Nanobody variants against the WIF domain of human RYK

The starting design was a nanobody that lay along a strand and adjoining loop in the WIF domain of the human tyrosine-protein kinase RYK. All structures and binding effects were predictions from scoring computer-generated interfaces, not measurements.

Starting design: QVQLVESGGGLVQPGGSLRLSCVASGFSISSGFGVQVGWFRQAPGKEREGLSLISGGSDGTTSYSDSVKGRFTISRDNAKNTVYLQMNSLKPEDTAVYYCVAFDNDFFSNYKYWGQGTQVTVSS

Target: LYLSEDEVRRLIGLDAELYYVRNDLISHYALSFSLLVPSETNFLHFTWHAKSKVEYKLGFQVDNVLAMDMPQVNISVQGEVPRTLSVFRVELSCTGKVDSEVMILMQLNLTVNSSKNFTVLNFKRRKMC

With each chain numbered sequentially, the binder's CDR3 residues N105, F107 and F108 followed the target strand K57–V62. In CDR1, F33 covered target Q61, V62, D63, M103 and L105, while Q36 held the target loop D63–L66. Each variant was built from the best design so far, called the reference, and compared with it.

Q36N in CDR1 left predicted binding about the same. Glutamine had hydrogen-bonded to the target backbone at V62, N64 and V65, whereas the shorter asparagine bonded only to V62. New contacts, including a hydrogen bond from binder N105 to the backbone of target F60, may have compensated.

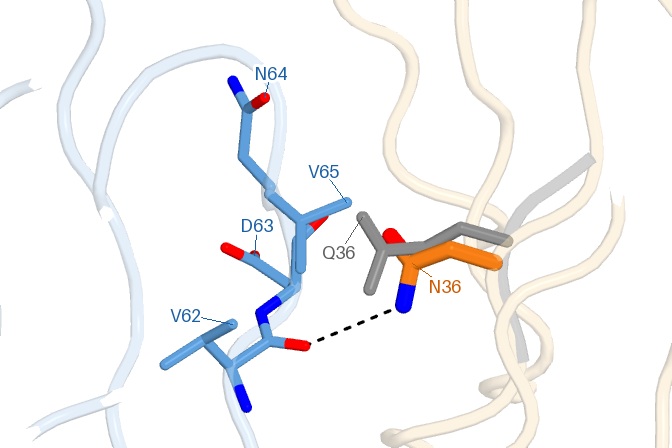
Q36N, with the old side chain in gray, the new one in orange and target V62–V65 in blue. Here and below, any dashes link polar atoms that lie close in one sampled model; some don't hold up in repeat predictions, and the text doesn't count them.

Combining G34Q in CDR1 with F108L in CDR3 weakened the modelled interaction. Binder Q34 rested against target Q61, but leucine lost the ring's contacts with target K57, L58, G59 and Q107. Binder N105 and F107 also lost their backbone hydrogen bonds, suggesting a loosened CDR3.

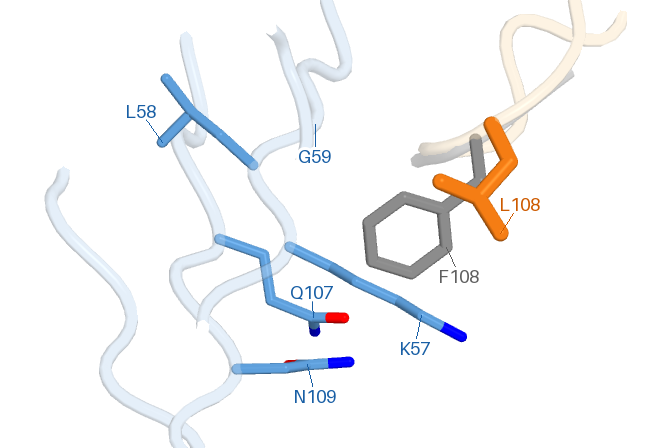
F108L beside target K57–G59, Q107 and N109.

V35T in CDR1 with F103H in CDR3 scored level with the reference. Neither residue at binder position 35 made steady contact, and histidine leaned on target V65 as phenylalanine had, so a more polar ring seemed tolerable there.

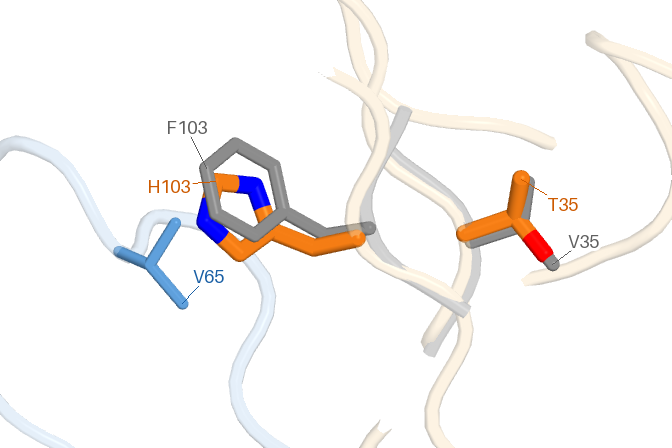
F103H and V35T, with target V65.

S55R in CDR2, together with D106T and F108Y in CDR3, made little difference to predicted binding. Serine had only grazed target D63, while arginine formed a salt bridge with it and hydrogen bonds nearby. Tyrosine stayed against target K57–G59 and hydrogen-bonded to target Q107, and binder position 106 remained peripheral. Why the added bonds brought no gain was unclear.

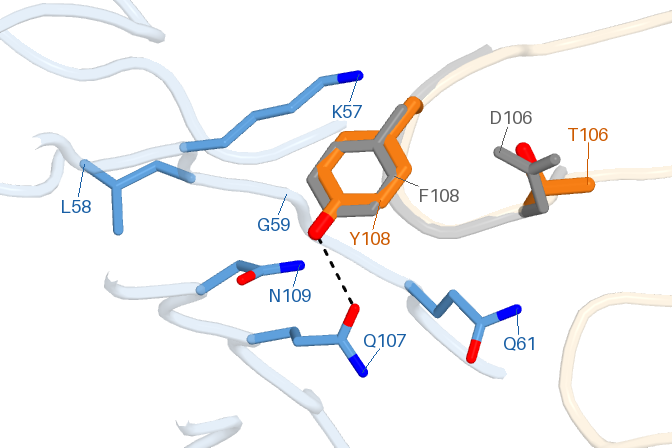
F108Y and D106T beside target K57–G59, Q61 and Q107.

A variant carrying S31G, Q36N and F108Y was predicted to bind more weakly. Binder position 31, in CDR1, had no steady contact before or after. Asparagine again gave up bonds to target N64 and V65, and tyrosine again bonded to target Q107. Both patterns had appeared in neutral variants, so the contacts did not explain the loss.

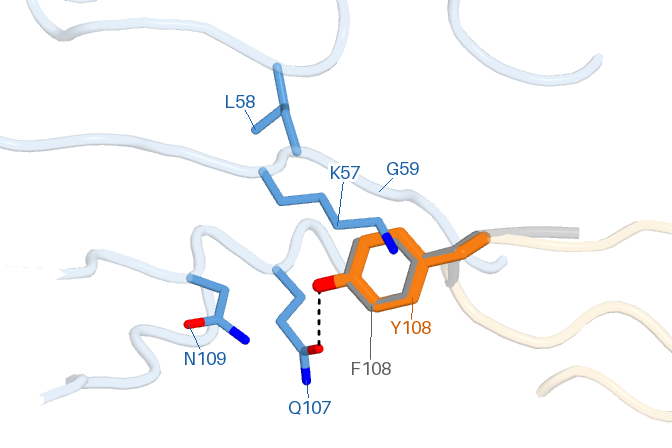
F108Y beside target K57–G59, Q107 and N109.

With N105Q, D106T and F108Y in CDR3, the modelled interaction got stronger, and this variant became the reference. Binder Q105 kept the backbone hydrogen bond to target Q61, lay against target Q61 and M70, and bonded to the backbone of target V62. Binder T106 stayed marginal, and Y108 bonded to target Q107. Glutamine's longer reach may have helped, though that change was not tested alone.

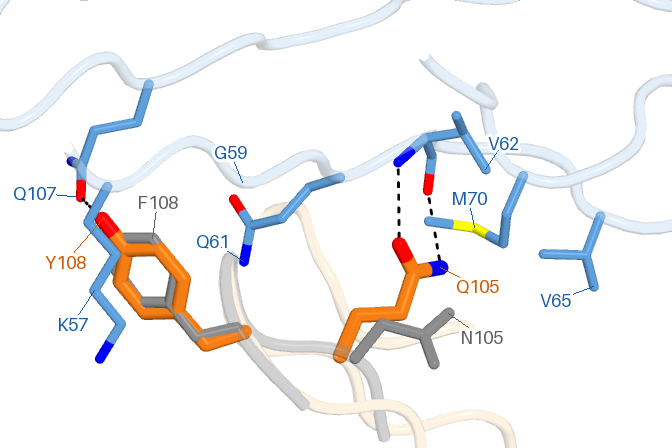
F108Y and N105Q among target K57, Q61, V62, M70 and Q107.

F107N was slightly superior by the score and was carried forward. The CDR3 phenylalanine had covered target G59–Q61, L105 and Q107 and paired its backbone with target F60, whereas asparagine made no lasting contact. Binder Y108 gained packing against target Q107 and N109, and framework D66 moved away from the like-charged target D99. These shifts did not clearly account for a gain after so much lost contact.

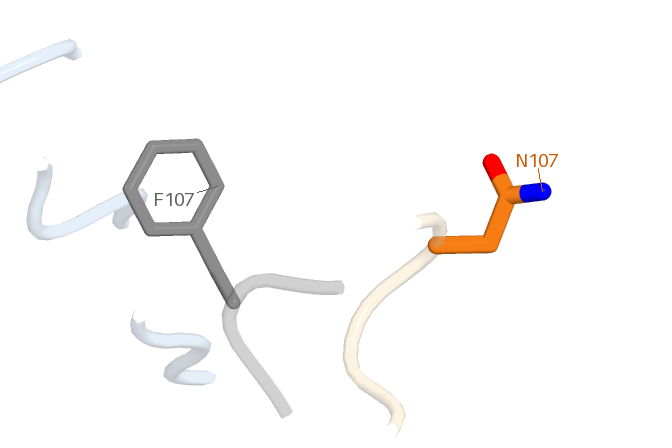
F107N, with the old binder laid onto the new pose and no target residue near enough to draw.

G34S and Q36W in CDR1, with T61K in CDR2, made predicted binding far weaker. The binder could not be placed reliably, so its new contacts were unknown. Binder G34 had bonded through its backbone to target Q61, Q36 had held the target loop, and T61 had only brushed target D63. Larger CDR1 side chains may have crowded the site.

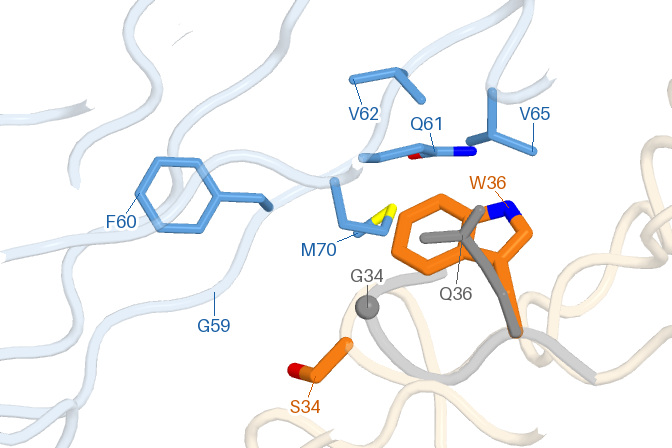
Q36W and G34S near target G59–V62, V65 and M70, with the old binder laid onto the new pose.

F33T in CDR1 was predicted to destabilize the complex. The ring had spanned target Q61–D63 and the hydrophobic M103 and L105, but threonine scarcely reached Q61. Binder Q36 also lost its bonds to target N64 and V65, suggesting that the ring both buried nonpolar surface and steadied CDR1.

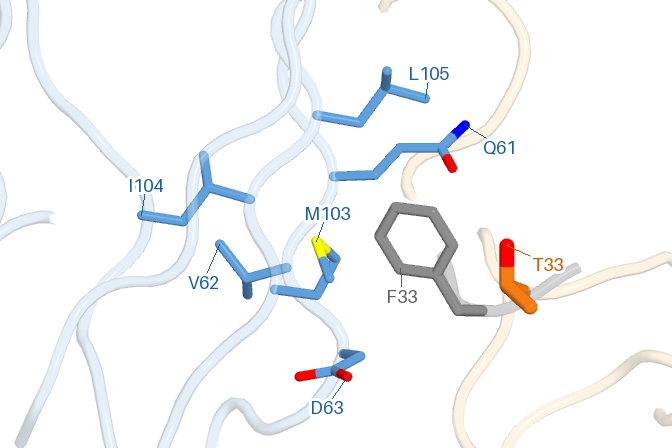
F33T beside target Q61–D63 and M103–L105.

Y108F left the modelled interaction essentially unchanged, and tyrosine was retained. Both rings lay against target K57–G59, Q107 and N109, so the hydroxyl appeared dispensable.

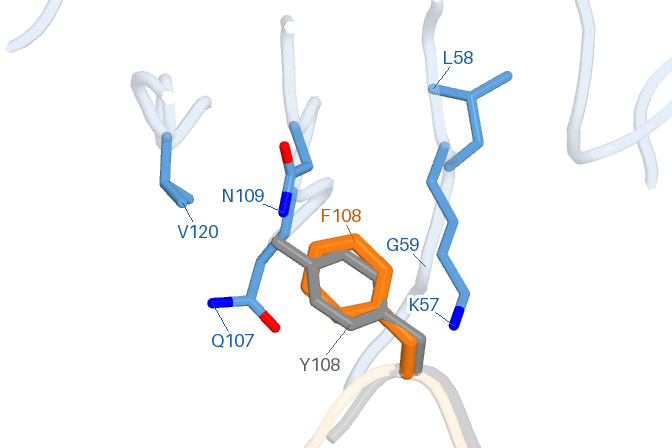
Y108F beside target K57–G59, Q107 and N109.

Predicted binding was weaker with N110Y in CDR3. Both side chains touched target M70. Despite some new contacts elsewhere in CDR3, binder Q36 lost packing against target V65, binder S55 left target D63, and framework S63 lost its hydrogen bond to target N64. The bulky ring may have nudged the binder away from that loop.

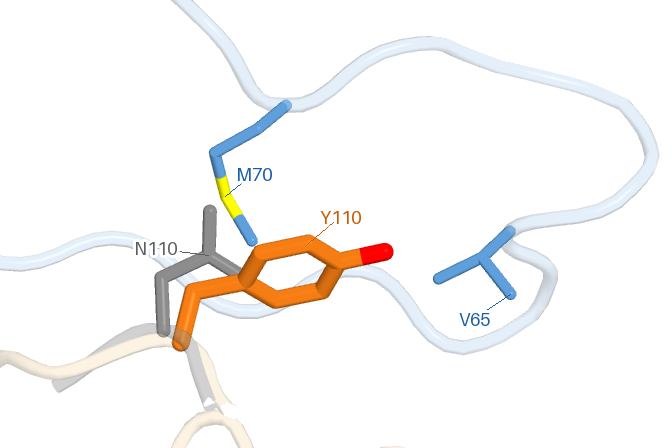
N110Y beside target V65 and M70.

The variant combining S55R, N107F and N110L was predicted to bind slightly more tightly and became the reference. Arginine added a salt bridge to target D63, which serine had simply touched. The restored phenylalanine regained its broad packing and its backbone pairing with target F60. Leucine met the hydrophobic target V65 instead of M70. All were plausible contributors, but their effects could not be separated.

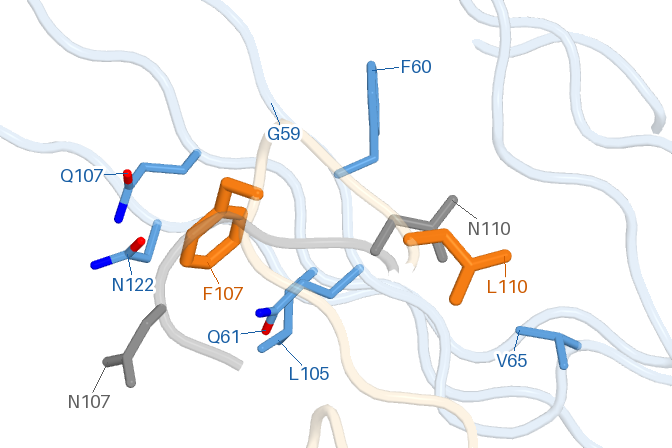
N107F and N110L near target G59–Q61, V65, L105 and Q107, with the old binder laid onto the new pose.

Together, G34S, Q36N and Q105S were far inferior by the score, and no dependable model of the complex emerged. Binder G34 had lacked steady contact in this reference, but both glutamines had bonded to the backbone of target V62. Shortening both at once may have left it out of reach, although losing the flexible glycine could also have mattered.

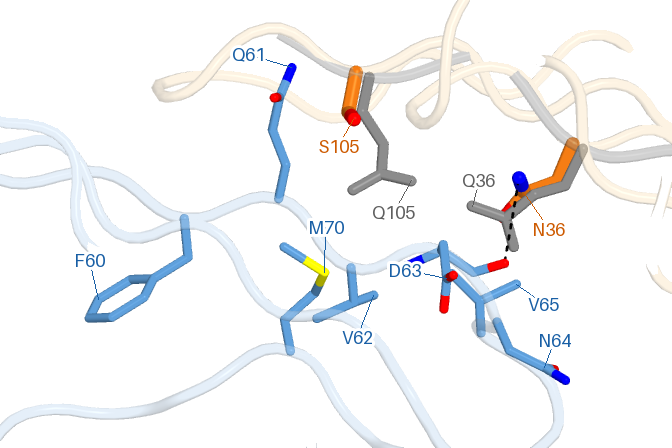
Q36N and Q105S beside target F60–V65 and M70.

F33Y, R55Y and F107A made the modelled interaction much weaker, leaving the binder's position uncertain. They altered the ring over target M103 and L105, removed the charge paired with target D63, and removed the ring over target G59–Q61. Since F107N had been tolerated, losing that ring was unlikely to be the whole explanation.

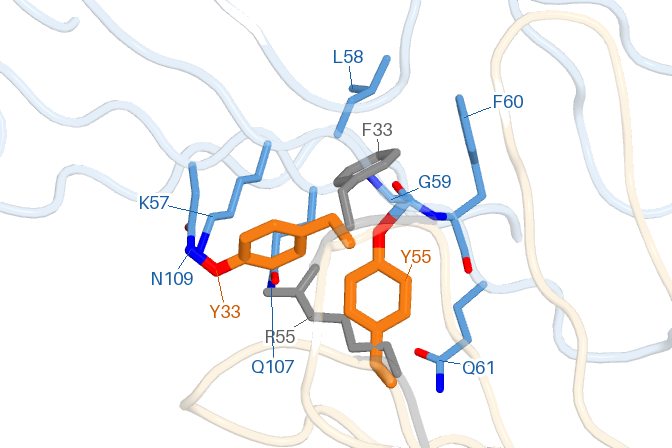
F33Y and R55Y near target K57–Q61, Q107 and N109, with the old binder laid onto the new pose.

I29V in CDR1 and D104L in CDR3 were predicted to stabilize the complex slightly and were kept. Neither position touched the target steadily before or after, so the contacts offered no explanation.

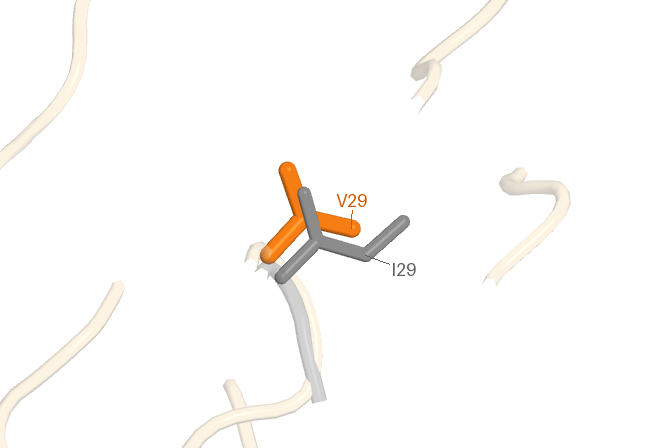
I29V, with no target residue near enough to draw.

This variant was the best overall, differing from the start by I29V, S55R, D104L, N105Q, D106T, F108Y and N110L. Its predicted binding was far stronger than that of the start, and its interface was modelled with moderate confidence.

Final design: QVQLVESGGGLVQPGGSLRLSCVASGFSVSSGFGVQVGWFRQAPGKEREGLSLIRGGSDGTTSYSDSVKGRFTISRDNAKNTVYLQMNSLKPEDTAVYYCVAFLQTFYSLYKYWGQGTQVTVSS

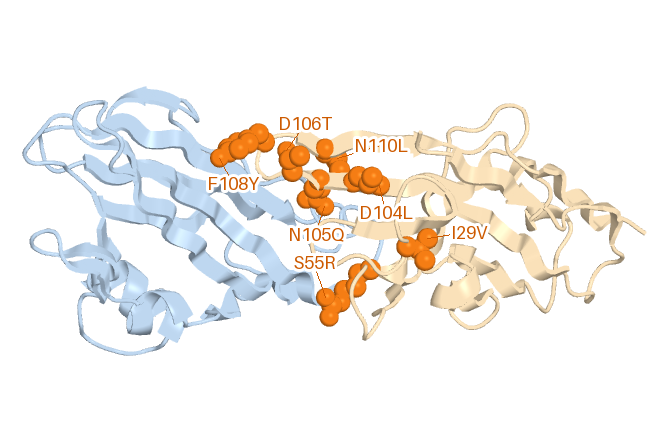
The final complex, with the target in pale blue, the binder in pale orange and side chains that differ from the start as orange spheres.

Overall, the predictions favored a binder that laid aromatic rings over the target's strands and hydrogen-bonded to the backbone from F60 to V65. The clearest preference was for phenylalanine at binder position 33. Position 108 accepted phenylalanine or tyrosine, while F107 was replaceable despite its extensive contacts. Glutamines at binder positions 36 and 105 reached the target backbone, with Q36N tolerated alone in the starting design. Arginine at binder position 55, facing target D63, and leucine at 110, facing target V65, were favored only as part of a combination.

The predictions argued against threonine at binder position 33 and tyrosine at 110. They also disfavored every variant that replaced binder G34, put tryptophan at 36 or leucine at 108, or shortened both glutamines, although each of those came with other changes.